# Reading a minibinder's interface with an organic solvent tolerance-like domain

The surface covered by this 79-residue minibinder was a patch of strands rich in lysine, with an exposed edge available for backbone pairing. It belongs to the target, an organic solvent tolerance-like N-terminal domain-containing protein from Pseudomonadota. All structures and outcomes here were computed, not measured.

Target sequence: MQSIAKRGFFFGLIGLCLFANAQSVCQKKSGEMICGPGEVDTMGASGVFKATETQFKKRLVVKGQAIMTNCRVNEMKVFGQALLSESYILGKTNIHGHLDAINTQFKKSVAVQSDQLRARGSSFTDLVISTTKASSLVELLDNTVVTGDIVFRGQPGTVLLSGGSRVTGKIINGKQQ

Starting binder: DEILLANENFVLYEDEDGDIFVSVFKNGKLIAMFQFSEKEYEKFIRNYEEDPEIADLSPEEYEEYFSEIFESSYEEEEQ

Folding the sequences together gives this model.
């Protein structure tokens, strides 16, 4: 049964779906998952995940490295590293690891479990940083705005503001430098 | 690609590199896709064999079900 699909016989719907995946929004290429342009409701990927001009209408979960440009995402969770550029995250964001955001808007809360976060030209509402390390550093560069609070859970943290960046709310369990 | 298990609403398959994927379809349109580890694959297969109701899930129910398997990853427990 398993080898039948490789010999060119597919059930009609199954065969069409595999062909549609070759022309679909997401395909695996050279060991990496590459998406876009297009849309899909929910995606769960492992390893290196790259997306350009893609909409994830419900949920995106990446175990590994997410590199995304000009994407729209409702809810996002990354176990590892997230590099987001020119993107819009409409729902909650949860990063277990590192977040680097460039010209990206986060419309709901962002939680990061790391000792550092870096953002450039980006906007946030509430931002929560959790770490077991001795201290945390949040770098907000190039007109990055946090309209809500920055909360450091556990160890205290430091917020560096440059390039016209600002925090409208409070910095809880941390200090601005 | 090699189909490992399928019905009208999902296809579980293995690519040429041995990576395992499950894709969920509604009315012929791909709505969700997950790259399963071997442990997630084995958990799904065990559940499918033990619970006949899993074969009857709607596309949206498969989307949530596979999401839960993917996100409940014991890989987080491995550190």
């Amino acid at each position: 049964m398993q080898s039948i699909a490789k010999r060119g016989f597919f059930f009609g719907l199954i065969g069409l779906c595999l062909f549609a995946n070759a022309q679909s929004v997401c395909q695996k290429k050279s060991g990496e998952m590459i998406c876009g342009p297009g849309e899909v409701d929910t995606m769960g990927a492992s390893g290196v995940f790259k997306a350009t001009e893609t909409q994830f209408k419900k949920r995106l979960v990446v175990k590994g490295q997410a590199i995304m440009t000009n994407c729209r995402v409702n809810e996002m969770k990354v176990f590892g590293q997230a590099l987001l550029s020119e993107s819009y995250i409409l729902g909650k964001t949860n990063i277990h690891g590192h977040l680097d955001a460039i010209n990206t808007q986060f419309k709901k809360s962002v939680a990061v479990q790391s000792d550092q976060l870096r953002a450039r030209g980006s906007s946030f509402t509430d931002l929560v940083i959790s770490t077991t390390k001795a201290s945390s550093l949040v770098e907000l560069l190039d007109n990055t705005v946090v309209t809500g609070d920055i909360v450091f859970r556990g160890q205290p943290g430091t917020v560096l503001l440059s390039g016209g960046s600002r925090v409208t709310g409070k910095i809880i369990n941390g200090k601005q430098q | 690609d090699e189909i490992l298990l399928a019905n009208e609403n999902f296809v579980l398959y293995e690519d040429e590199d041995g990576d395992i994927f499950v894709s969920v379809f509604k009315n012929g349109k791909l709505i969700a896709m997950f790259q399963f580890s071997e442990k997630e694959y084995e958990k799904f297969i065990r559940n499918y064999e033990e619970d006949p109701e899993i074969a009857d899930l709607s596309p949206e129910e498969y989307e949530e079900y596979f999401s839960e398997i993917f996100e409940s990853s014991y890989e987080e427990e491995e550190q």

The binder's fourth strand paired with target D41, T42 and G44 through I31, M33 and Q35. Binder D15, D17 and D19 formed salt bridges with target K28, while the third helix lay across target T42, V61 and K63. In each round, a script made swaps in the incumbent, the best design so far.

## Round 1: F70V

The F70V variant was predicted to bind far less strongly and was dropped. In the third helix, phenylalanine had covered target G44, A45, V61 and K63. The binder shifted, and valine kept only the backbone hydrogen bond to K63. The small G44 and A45 leave room for a ring, a space that valine was presumably too short to fill.

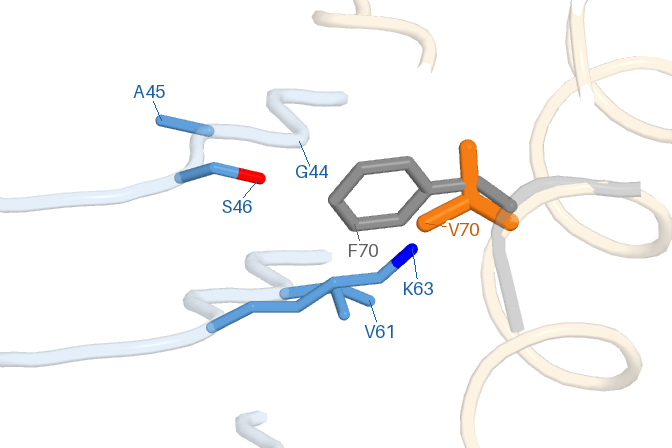
F70V near target G44, A45, V61 and K63, with the old side chain gray, the new one orange and target residues blue. Throughout, dashed lines are the polar contacts of just the one model drawn; some don't hold up in repeat predictions, and the text doesn't count them.

## Round 2: E76I

Carrying E76I, the binder was predicted to bind like the incumbent, which stayed. Neither side chain at this third-helix position contacted the target consistently, so the change in chemistry apparently mattered little.

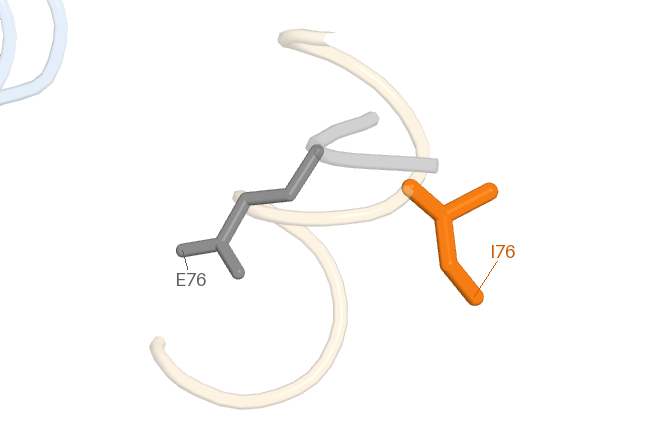
E76I, with the old binder overlaid on the new pose and no target residue near enough to draw.

## Round 3: L4I and E76M

Together, L4I and E76M left predicted affinity about level and were not kept. The binder shifted, its new first-strand isoleucine only grazing the target's own I4. Position 76 again had no lasting contact.

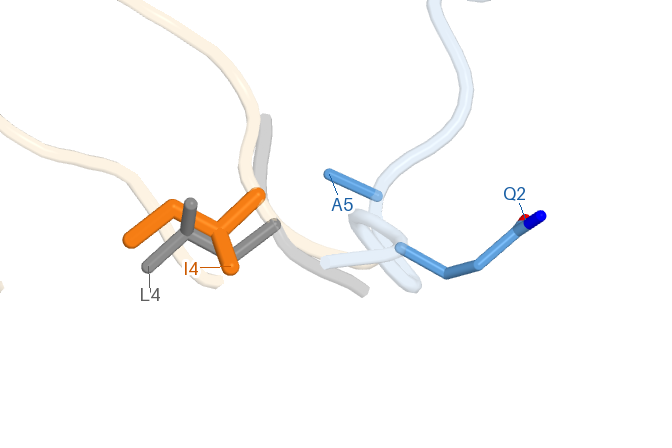
L4I near target Q2 and A5.

## Round 4: L4A and L30K

The model suggested that L4A with L30K hindered recognition, and both were discarded. The binder docked differently, bringing its previously uninvolved position 4 against target K63 and F79. Fourth-strand position 30 traded glancing contacts with target S24 and V40 for one with V48. Neither swap could be blamed alone.

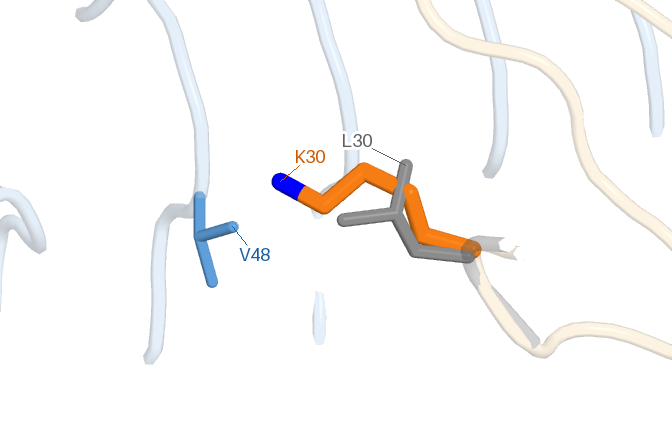
L30K near target V48, with the old binder overlaid on the new pose.

## Round 5: E8S and Y13L

The variant with E8S and Y13L was expected to bind much more weakly and was rejected. Neither original residue had held the target. In a shifted pose, the loop serine brushed target R7 and the second-strand leucine rested on target F19. These contacts did not explain the loss.

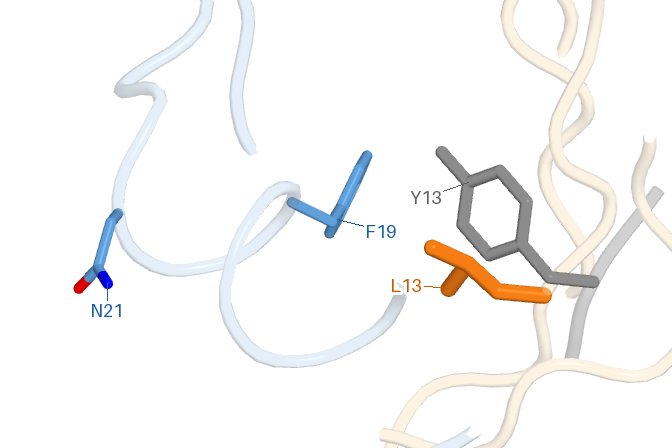
Y13L near target F19 and N21.

## Round 6: E2A and Y13H

With E2A and Y13H, predicted binding resembled the incumbent's, and neither was adopted. First-strand position 2 stayed off the target. Histidine reached target F19, as leucine had, so that contact alone did not distinguish the two rounds.

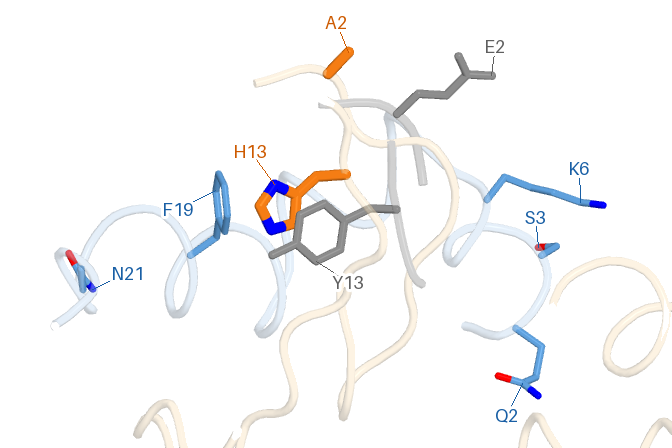
E2A and Y13H with target Q2, S3, K6, F19 and N21.

## Round 7: F70Y

The F70Y swap barely altered computed affinity, and phenylalanine stayed. Tyrosine still covered target G44, V61 and K63, but replaced packing on A45 with hydrogen bonds to its backbone and to S46. The similar ring apparently sufficed, while the new bonds may only have repaid the cost of taking a hydroxyl out of water.

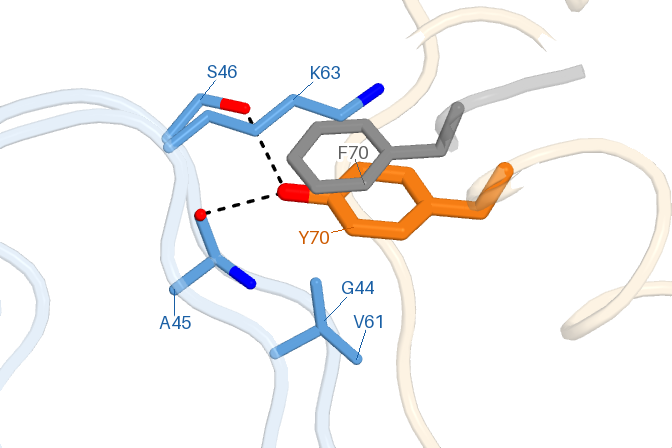
F70Y among target G44, A45, S46, V61 and K63.

## Round 8: E8F and M33N

The model suggested that E8F with M33N severely hindered recognition, so neither survived. No reliable docking emerged. Binder E8 had made no stable contact, whereas binder M33 had paired with the target backbone and lain against M43. Asparagine is polar and a poor strand former, making it the likelier cause, though it was not tested alone.

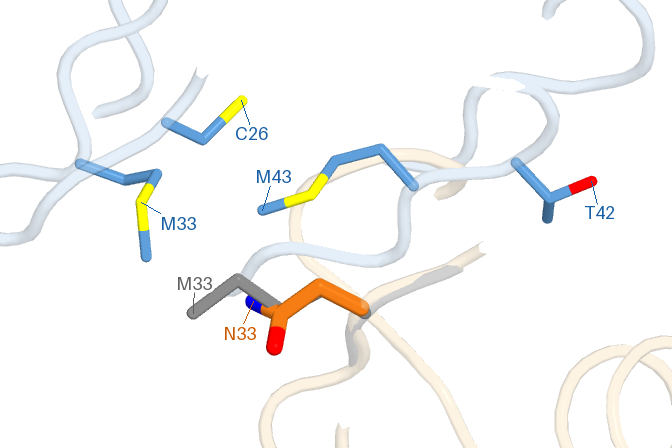
M33N near target C26, M33, T42 and M43, with the variant overlaid on the earlier pose.

## Round 9: E63H

The E63H variant was predicted to bind less strongly and was set aside. This third-helix glutamate had formed a salt bridge with target K58, despite the like-charged D41 nearby. In a shifted pose, histidine kept the hydrogen bond and packing with target T42 but merely leaned on K58. Having no charged partner may have been the cost.

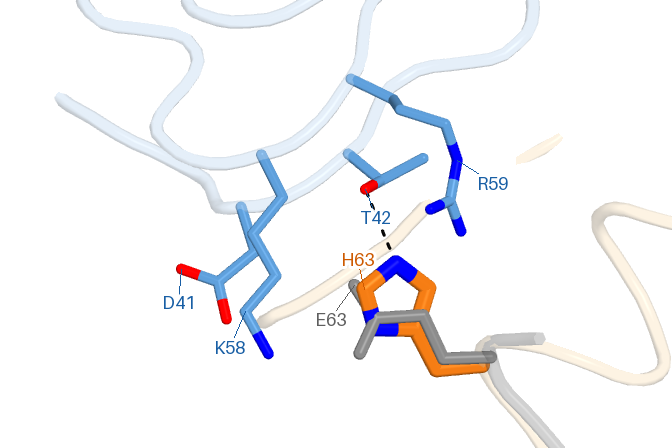
E63H among target D41, T42, K58 and R59.

## Round 10: E8L and L30V

Carrying E8L and L30V, the binder was expected to match the incumbent, which remained. Despite a shift, position 8 stayed clear of the target, and valine skimmed target V40 much as leucine had. Both positions seemed peripheral.

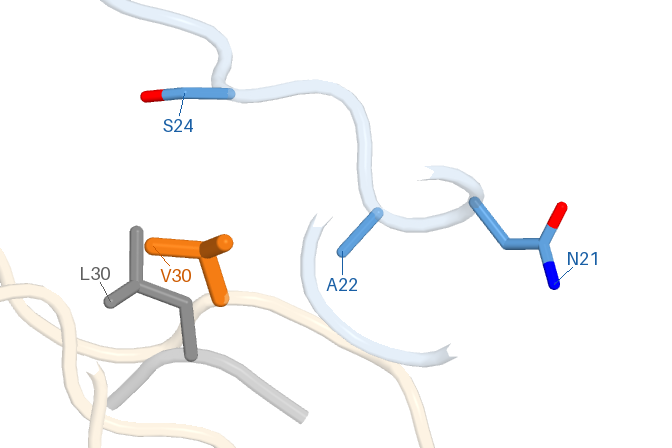
L30V near target N21, A22 and S24.

## Round 11: A6T and Y74Q

Together, A6T and Y74Q increased predicted affinity, giving a new incumbent. First-strand position 6 had no regular contact before or after. In the third helix, glutamine settled against target K63 and F79, which tyrosine had not engaged. The binder also shifted, and its Q35 gained a hydrogen bond to the backbone of target S46. The flexible glutamine plausibly helped, but its share was not isolated.

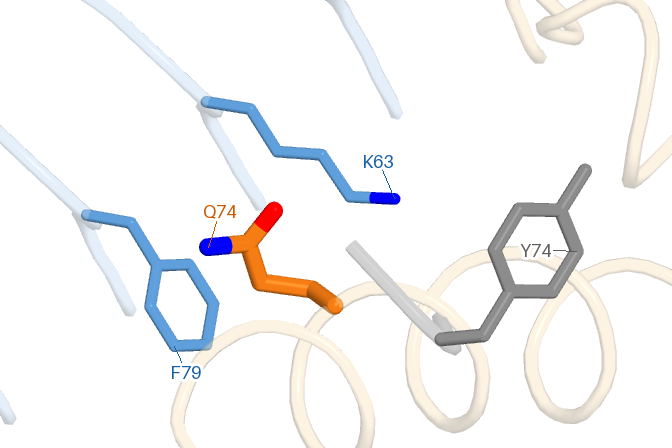
Y74Q near target K63 and F79, with the old binder overlaid on the new pose.

## Round 12: S67L

The model suggested that S67L enhanced recognition, and it was carried forward. Serine in the third helix had scarcely reached target T42; leucine packed against both T42 and R59. Threonine's methyl group and arginine's carbon chain offer nonpolar surface, which leucine probably buried. With an accompanying shift, binder Y13 and F25 met target F19 and A22.

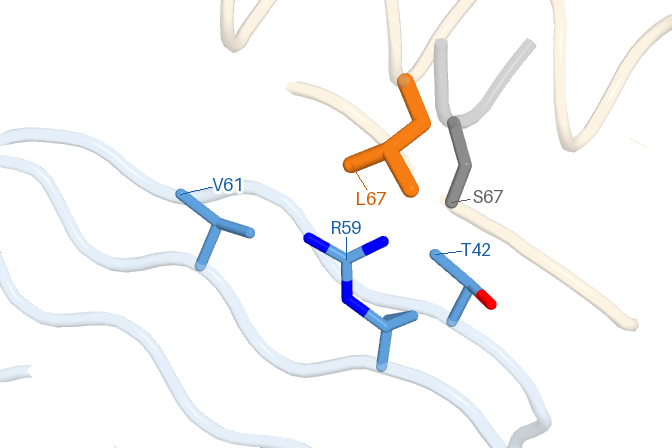
S67L beside target T42, R59 and V61.

## Round 13: E40P and E75Q

The variant with E40P and E75Q was predicted to bind more weakly, and both were dropped. Proline removed the first helix's salt bridge to target K63 and may have strained that helix. Position 75 contacted the target in neither form, making E40P the likelier, though unproven, cause.

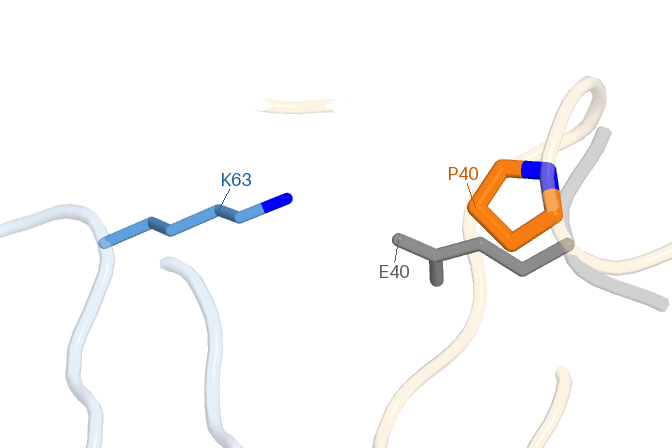
E40P near target K63.

## Round 14: T6K and S23K

Carrying T6K and S23K, the binder was predicted to bind better and became the incumbent. Binder T6, which by then rested on target F11, gave way to a lysine with no stable contact. Third-strand K23 hydrogen-bonded to target S24, perhaps because it reached farther than serine. As the pose shifted, binder D17 packed on target K28 and the contacts with target F19 and A22 disappeared. The credit could not be divided.

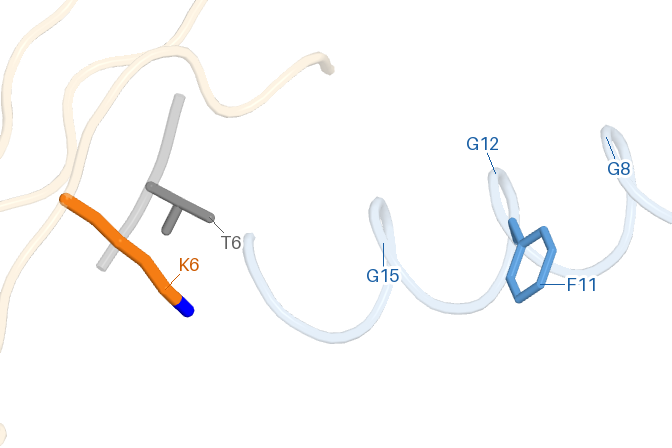
T6K near target G8, F11, G12 and G15.

## Round 15: E63R

The E63R swap left computed affinity essentially unchanged, and glutamate stayed. Arginine reversed the charge relationships, bridging to target D41 while sitting near the like-charged K58, and lost the hydrogen bond to T42. Between opposite charges, either sign could apparently find a partner, which the mostly neutral histidine had not.

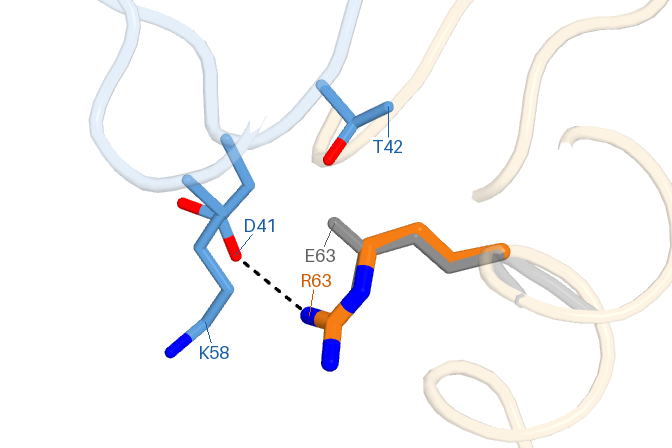
E63R among target D41, T42 and K58, with the old binder overlaid on the new pose.

## Round 16: D1E and F70W

The model suggested that D1E with F70W greatly hindered recognition, and the pair was rejected. Position 1 stayed off the target. Tryptophan kept phenylalanine's contacts and added target V62, but binder D17 and E71 lost their packing on target K28 and V61. The larger ring may have crowded the interface, although D1E was not excluded.

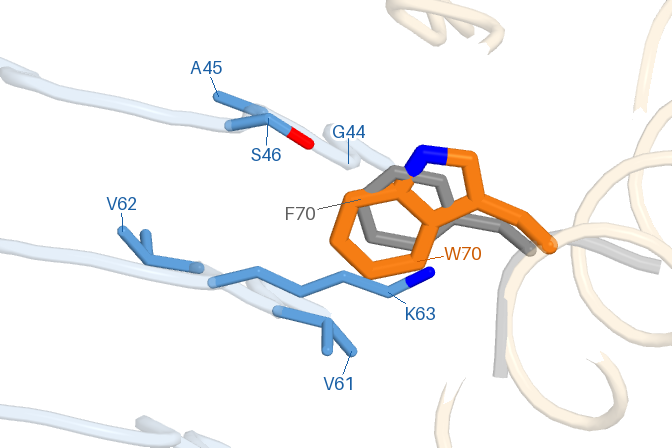
F70W among target G44, A45, S46, V61, V62 and K63.

## Round 17: F21L and E71A

The variant with F21L and E71A was expected to bind about as strongly and was not adopted. Third-strand leucine kept target K28 but lost target M33, while alanine gave up the third helix's contacts from position 71 to target V61 and K77. In the shifted pose, binder M33 and Q35 packed on target M33 and S46, perhaps compensating.

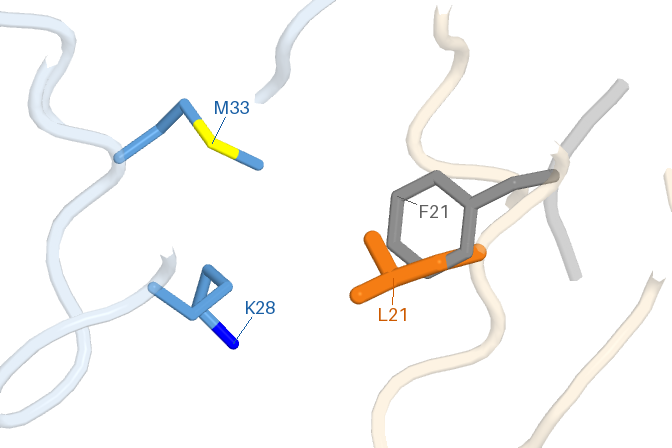
F21L near target K28 and M33.

## The resulting design

The best design came from round 14 and differed from the start by A6K, S23K, S67L and Y74Q. It was predicted to bind far better than the start, with a confidently modelled interface.

Final binder: DEILLKNENFVLYEDEDGDIFVKVFKNGKLIAMFQFSEKEYEKFIRNYEEDPEIADLSPEEYEEYFLEIFESSQEEEEQ

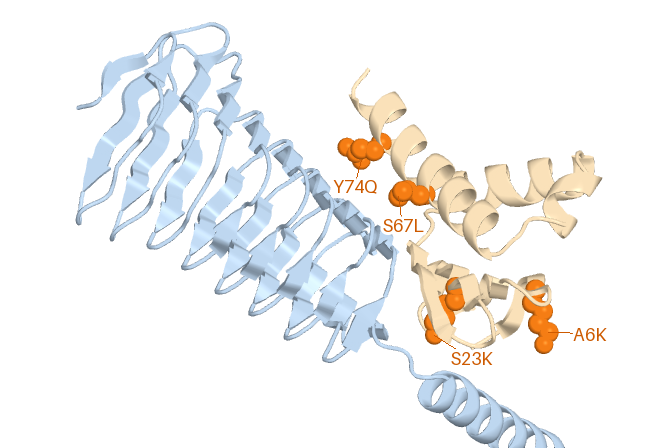
The final complex, with the target pale blue, the binder pale orange and side chains changed from the start as orange spheres.

## What this target wants from a binder

The predictions favored a binder strand paired with target D41, T42 and G44, with methionine at binder position 33 against target M43. Acidic binder residues met target K28 from positions 15, 17 and 19, and target K63 from position 40, though the first three were never varied.

Along the third helix, the predictions favored either glutamate or arginine at 63, leucine at 67, and phenylalanine or tyrosine at 70. Glutamine at 74 and lysine at 23 were also favored, each only as part of a pair of swaps.

The swaps to avoid, by prediction, were valine at 70 and histidine at 63. Tryptophan at 70, asparagine at 33 and proline at 40 were suspect too, though each came with a second swap.